Shaping a minibinder for a TetR/AcrR family regulator

The target is a TetR/AcrR family transcriptional regulator from Eubacteriales.

Target sequence: MPEARSNRRVRFTRSALREALIDLILEKPLVSITVKDICARADINRSTFYLHFKDVTDILRTTEDEIFEHMHEHAPMHERECRDLQEIKGFFIDFLEQIRSNPRIMKVIQVLCSEQGDPYFVRKLQTMTYEAFLDGWDMHMMPEMSEQRKLLVFSYIISGMVSMLSTWATRAQDTPTEQVVSLLMGLMWHGLDCFAASDPKSAFPTE

Starting binder: MSKKEKEDEELLKELVKLFKEAAKKSKKNGNNRETLKEAIKELREKYPNNPNFYKEIVAAIMYVGFAYYFSR

Predicted starting complex, target first:
């Protein structure tokens, strides 16, 4: 009973501190946020803060982990039968729309992706996207392309996707989701046309 | 729908099915890379002049890989 009570109090305290950080992220520059600010917003003393977190960076990382968990929770988790490119496009539209369905979280993502935000957050998005490609698929399924070329091509595609999504979140958020997905898929699709070309001067050789 | 568009749709459908089955087998026990290579080779022979073949492989990998990543 005391252990269960203590665990609920710990979870409540950590959540209150993270919510206070989120409030502050939306109000002032990330670099200017202090432990004092967070504690004052949460109405929690500093000694209690240091029982749970080392510093602002520590609580920031935990808060970012919750944003990534939100992405997992709102991803289409059910298998969809996609029979053509339009249905695959619809799958990605639905995914991005579900992430965007929480305006508060989207505003936090916008701040973290901005020039005044957290470069670690953007880099983690890139890493997660890269791992999703490689963990899901062995790129050896494109046997006419060397391993080095696969890495170069997918490094380009992944970095471009994350950069476009980051720009969308920070500077172009009024662009409809359908248009952003169309741009991503169109650039990928037509960029890959270079591997269908017979002109070796205009495309990477596949051997 | 043109003849080429119907062919592209059929190829993508077969590729998605193939990669979903591969993801299930990989989850259970090990790498089925050689089996996948042979199945892709058979699809190549079925659609020998489809200029979109590799692009549809990439689209299918992106979809199934993404769905697999977020299902764990």
């Amino acid at each position: 009973m005391p252990e269960a009570r203590s665990n609920r109090r710990v979870r409540f305290t950590r959540s209150a501190l993270r919510e206070a950080l989120i409030d502050l992220i939306l109000e002032k520059p990330l670099v200017s946020i202090t432990v004092k600010d967070i504690c004052a917003r949460a109405d929690i003393n500093r000694s209690t803060f240091y029982l749970h977190f080392k510093d602002v960076t520590d609580i920031l990382r935990t808060t970012e982990d919750e944003i990534f968990e939100h992405m997992h929770e709102h991803a289409p988790m059910h298998e969809r039968e996609c029979r053509d490119l339009q249905e695959i496009k619809g799958f990605f539209i639905d995914f991005l729309e579900q992430i965007r369905s929480n305006p508060r979280i989207m505003k936090v993502i916008q701040v973290l992706c901005s020039e005044q935000g957290d470069p670690y957050f953007v880099r983690k998005l890139q890493t997660m996207t890269y791992e999703a490609f490689l963990d899901g698929w062995d790129m050896h399924m494109m046997p006419e392309m060397s391993e080095q070329r696969k890495l170069l091509v997918f490094s380009y595609i992944i970095s471009g996707m994350v950069s476009m999504l980051s720009t969308w979140a920070t500077r172009a958020q009024d662009t409809p989701t359908e248009q952003v997905v169309s741009l991503l898929m169109g650039l990928m699709w037509h960029g890959l046309d270079c591997f269908a070309a017979s002109d070796p001067k205009s495309a990477f050789p596949t051997e | 729908m043109s003849k080429k568009e119907k062919e592209d749709e059929e190829l993508l459908k077969e590729l998605v099915k193939l990669f979903k089955e591969a993801a299930k087998k990989s989850k259970k026990n090990g790498n089925n890379r050689e089996t996948l290579k042979e199945a892709i080779k058979e699809l190549r022979e079925k659609y020998p002049n489809n200029p979109n073949f590799y692009k549809e492989i990439v689209a299918a990998i992106m979809y199934v890989g993404f769905a697999y990543y977020f299902s764990r």

Every structure here is a prediction, and every effect on binding comes from a calculation rather than an experiment.

What happens if the binder gains two charges, through F19R in its first helix and N31D in its second? Computed binding goes down. Neither this candidate nor the starting binder can be placed reliably on the target, so contacts offer no explanation. The starting binder remains the working design.

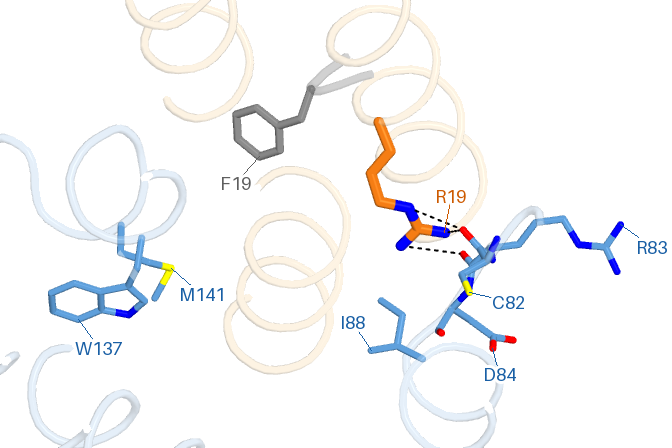
F19R is shown near target C82, R83, D84 and W137, with the old side chain gray, the new one orange and target residues blue. In every panel, a dashed line is a polar contact in that particular model; the text counts only contacts that most of the models share.

What about larger side chains in the third helix, with M62Y and V64I? This candidate comes out behind in the prediction and is dropped. One edit adds an aromatic ring and the other a single carbon, but where either would meet the target is uncertain.

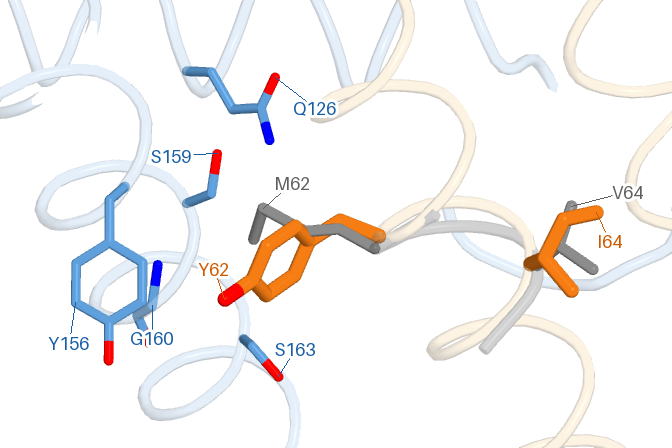
M62Y and V64I appear near target Q126, Y156 and S163, with the old binder laid onto the new pose.

How do two loop edits, P51E and S71T, fare? They underperform in silico and are set aside. Removing proline frees the backbone, while threonine adds a branch near the binder's end. With the placement still unresolved, the cause stays open.

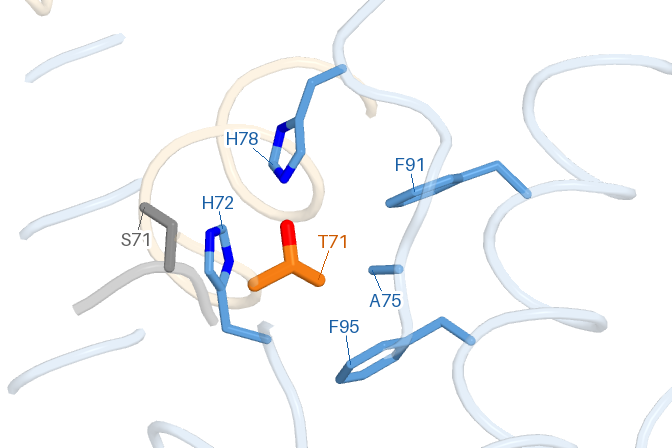
S71T appears near target H72, H78 and F91, with the old binder laid onto the new pose.

What if two hydrophobic residues in the third helix turn polar, through I61N and F66T? Computed binding goes up, and this becomes the working design. The binder now has a well-defined predicted position. Its N61 lies against target F133 and G136 and hydrogen bonds to the F133 backbone, which an isoleucine side chain cannot do. Its T66 nestles among target F91, F92 and F95. A small residue may fit that aromatic cluster better than another ring, though the two edits cannot be credited separately.

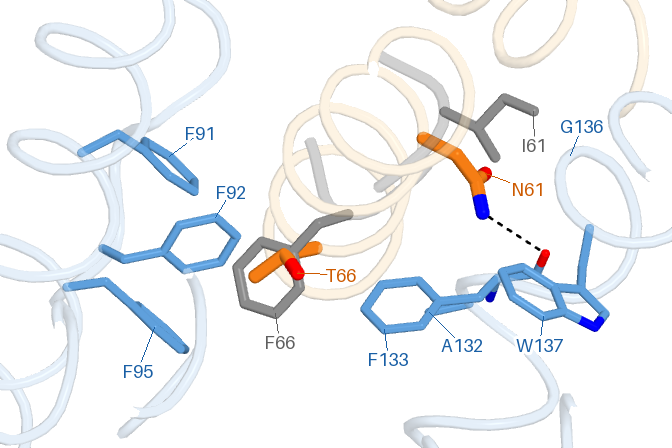
F66T and I61N are shown with target F91, F92, F95, F133 and G136.

Staying in that helix, what do A59S and N61G do? Computed binding falls sharply, so neither is kept. The placement becomes uncertain again. Glycine removes the amide that bonded to the backbone of target F133, and serine puts a hydroxyl where alanine grazed the hydrophobic target residues L85 and I88. Either change could be responsible.

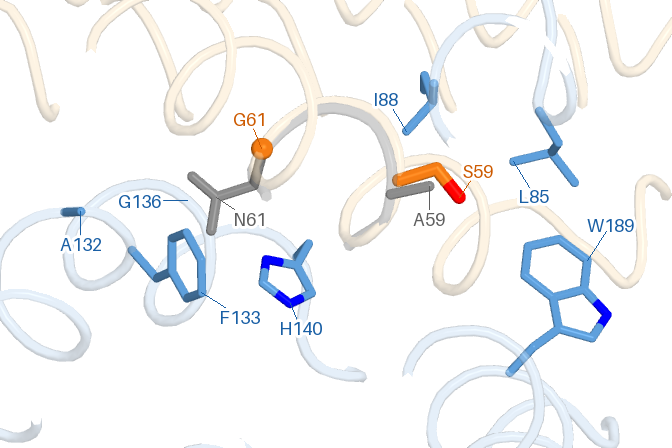
N61G and A59S appear near target L85, I88, F133 and G136, with the variant laid onto the earlier design's pose.

How about K13E in the first helix together with Y69I in the third? The pair comes out behind in the prediction and is discarded. Binder K13 had rested against target R83, and binder Y69 against target M128 and A132. A glutamate near arginine sounds attractive, but this candidate has no dependable placement to show such a pairing. Losing the broad tyrosine ring may be the cost.

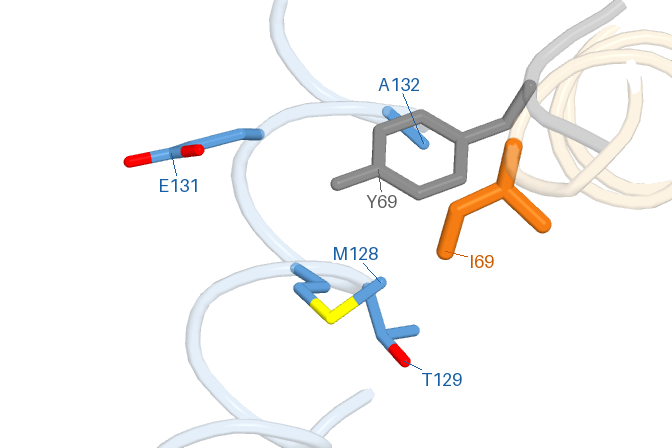
Y69I is shown with target M128, T129, E131 and A132.

What comes of combining E9D and K13Q in the first helix with V58F in the third? The candidate outperforms the working design in silico and replaces it. Binder F58 keeps valine's contacts with target W137, M188 and L192 and also reaches I157, plausibly filling this hydrophobic patch more completely. Binder Q13 stays against target R83 and adds a hydrogen bond to its backbone. Binder D9 stops packing against target D84, although their negative charges remain close, and binder F19 loses touch with target G136. No single edit can claim the gain.

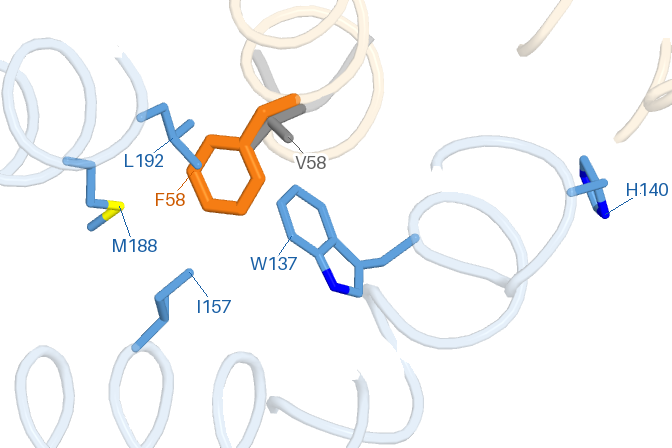
V58F is shown with target W137, I157, M188 and L192.

Now take E56Y and Y63R in the third helix, with R72S at the tail: what would you expect? The candidate comes out far behind in the prediction and is dropped. The contacts do not explain this well. Binder Y56 lies against target L85 and W189, while binder R63 retains tyrosine's neighbors, target C82, I88 and F91, and bonds to the backbones of M77 and R80. Binder position 72 has no lasting contact either way. Perhaps burying arginine's charge among hydrophobic residues costs more than its hydrogen bonds repay.

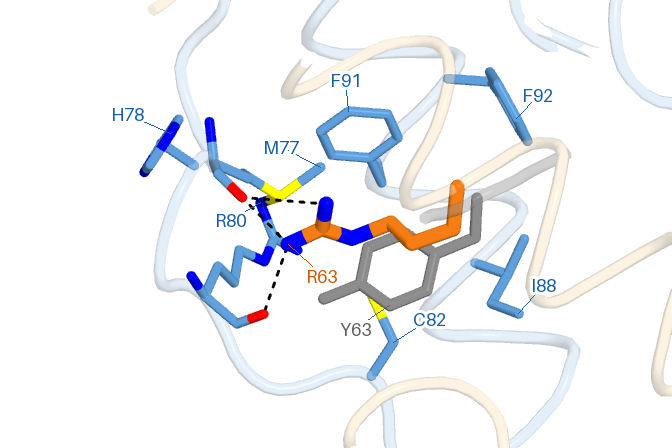
Y63R is shown with target M77, R80, C82, I88 and F91.

What if the third helix takes Y54K and E56L? Computed binding is about the same, and the working design stands. Binder L56 settles against target L85 and W189, where glutamate only brushed W189. Binder K54 trades tyrosine's packing with target M141, M142 and F195 for contact with H140 and a salt bridge to E144. Elsewhere, binder K37 gains a salt bridge to target D138, and binder N61 loses its bond to target F133. Gains and losses may cancel.

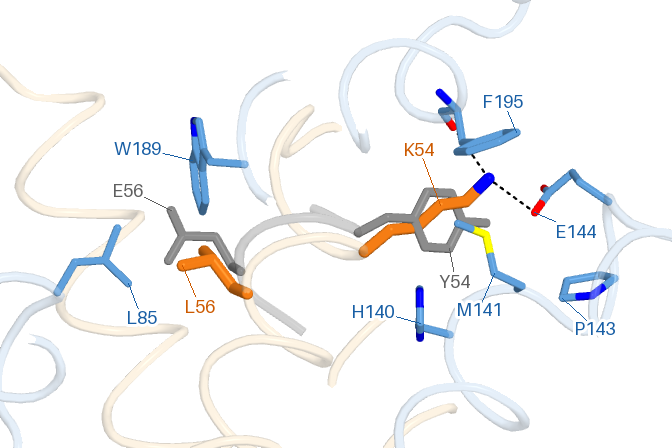
Y54K and E56L are shown with target L85, H140, E144 and W189.

And I57Y in the third helix, with R72A at the tail? The candidate draws roughly level in the prediction and is not adopted. Binder Y57 keeps the contact with target M141 and adds packing and a backbone hydrogen bond at G136. Binder N61, however, loses its bond to target F133, which may offset the additions. The tail residue still has no steady partner.

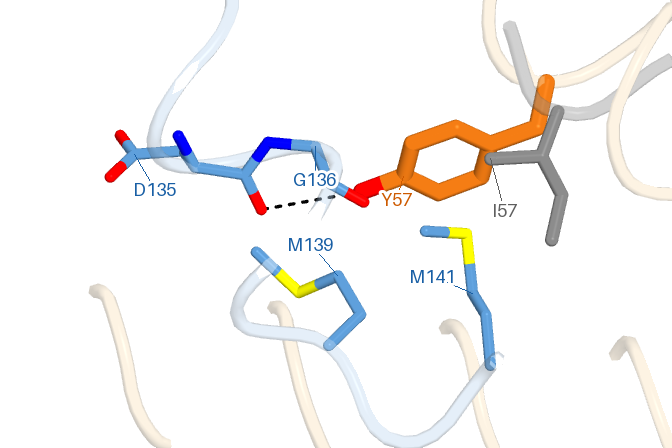
I57Y is shown with target D135, G136, M139 and M141.

How does the design respond to R33A and I40Q in the second helix? Computed binding goes down, and both edits are left behind. Binder Q40 gains a hydrogen bond to the backbone of target M141, but alanine cannot keep the salt bridge between binder R33 and target D138. Binder F58 also parts from target W137. These losses may outweigh the new bond.

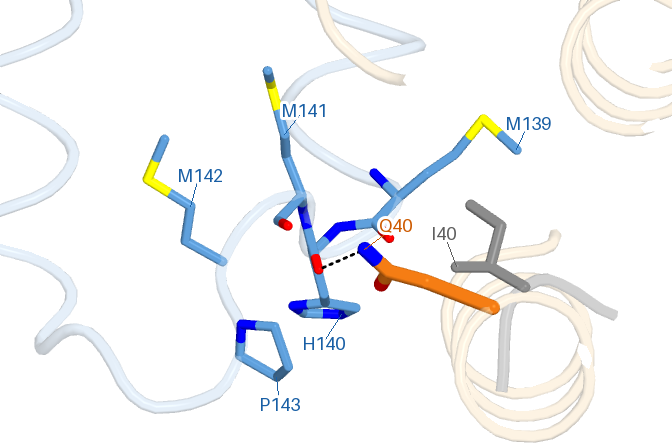
I40Q is shown with target M139, H140, M141 and M142.

What about N32G in the second helix and A67Q in the third? This candidate comes out ahead in the prediction and becomes the working design. Where alanine touched only target F91, glutamine also reaches M77 and hydrogen bonds to the H78 backbone. Binder position 32 has no steady target contact, so A67Q is the likelier contributor. Still, glycine could act indirectly, since neighboring binder R33 gains a bond to the backbone of target D135.

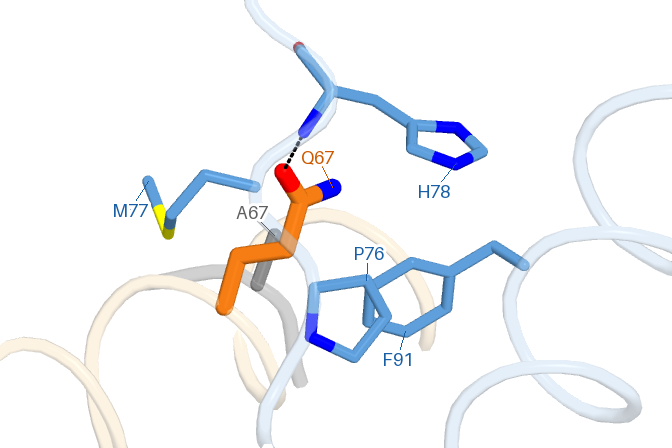
A67Q is shown with target P76, M77, H78 and F91.

What follows from V16I in the first helix and Y63L in the third? The candidate underperforms by a wide margin in silico and is discarded. Binder Y63 had hydrogen bonded to target H78 and lain against H78, C82, I88 and F91. Leucine loses H78 and F91 and meets target R83 and D84 as the binder shifts. Binder I16 loses valine's contact with target C82, and binder L12 leaves target L85. With arginine also faring poorly at binder position 63, the ring may matter, though neither replacement is tested alone.

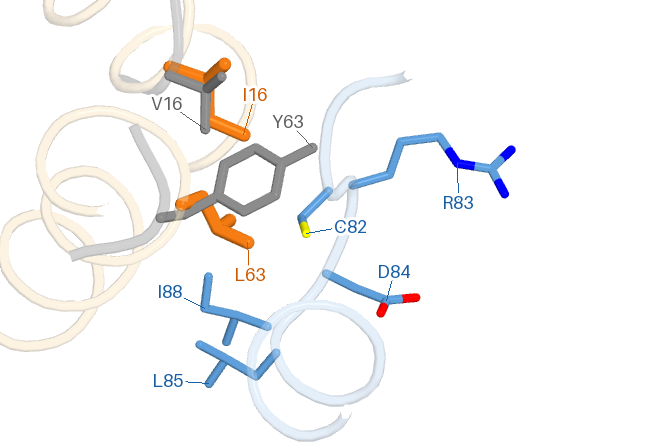
Y63L and V16I appear near target C82, R83, D84 and I88, with the old binder laid onto the new pose.

What if E56L returns, now paired with S71N in the tail loop? Computed binding goes up, and both edits join the working design. Binder L56 again rests against target L85 and W189, a hydrophobic surface that should suit leucine better than glutamate. Binder N71 packs against target M77, which serine only skimmed, and bonds to the P76 backbone. Binder Y69 also gains a hydrogen bond to target E131. Either edit, or both, may contribute.

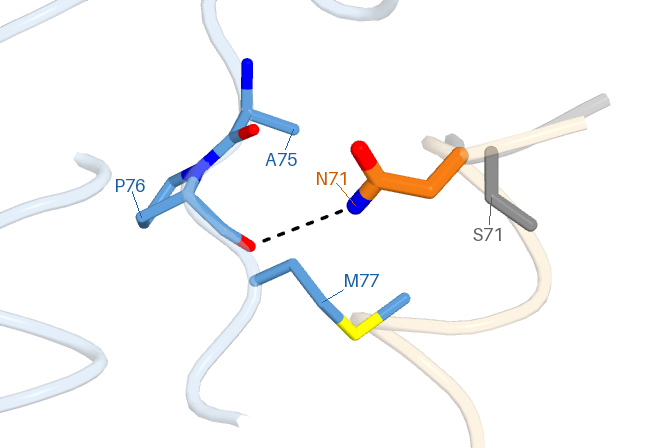
S71N is shown with target A75, P76 and M77.

How do K20R and A23S in the first helix fare alongside G65L in the third? They come out behind in the prediction and are not kept. Binder R20, like the lysine, only grazes the target, and binder S23 loses alanine's contact with target L134. Binder L65 presses against target A132 and F133, but binder M62 loses target F92 and M188, and binder Y69 loses target H72. The added bulk may wedge its neighbors away.

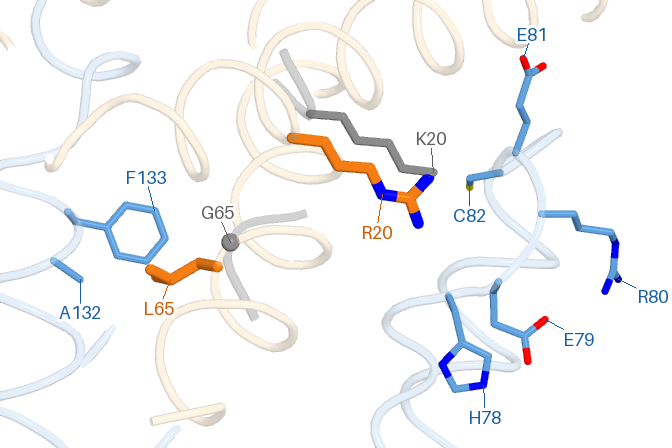
K20R and G65L are shown with target E79, R80, A132 and F133.

The best design overall carries E9D, K13Q, N32G, E56L, V58F, I61N, F66T, A67Q and S71N. It comes out far ahead of the start in the prediction, with a confidently modelled interface.

Final sequence: MSKKEKEDDELLQELVKLFKEAAKKSKKNGNGRETLKEAIKELREKYPNNPNFYKLIFAANMYVGTQYYFNR

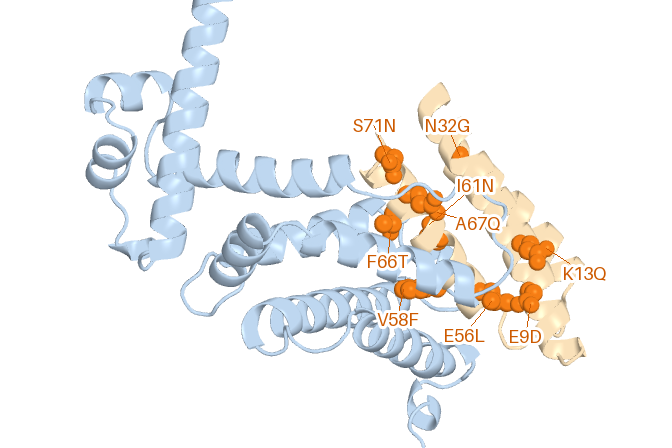
The whole final complex is shown with the target pale blue, the binder pale orange and side chains that differ from the start as orange spheres.

So what does this target want from a binder? The predictions favor an interface carried mainly by the third helix, bearing in mind that the edits always come in groups. They favor hydrophobic side chains on hydrophobic patches: binder L56 against target L85 and W189, binder F58 against target F154, I157, M188 and L192, and binder M62 against target F92, F133 and M188. They also favor aromatic rings at binder Y63 and Y69, supported by the unedited F70, and a small residue at 66 beside the target's phenylalanine cluster.

Along the target's loops, the predictions favor neutral amides that bond to backbone, as binder Q13, N61, Q67 and N71 do. They disfavor combinations that remove the side chain at binder position 61, put a charge or a shorter aliphatic residue at 63, add bulk at 65, or strip the arginine from 33.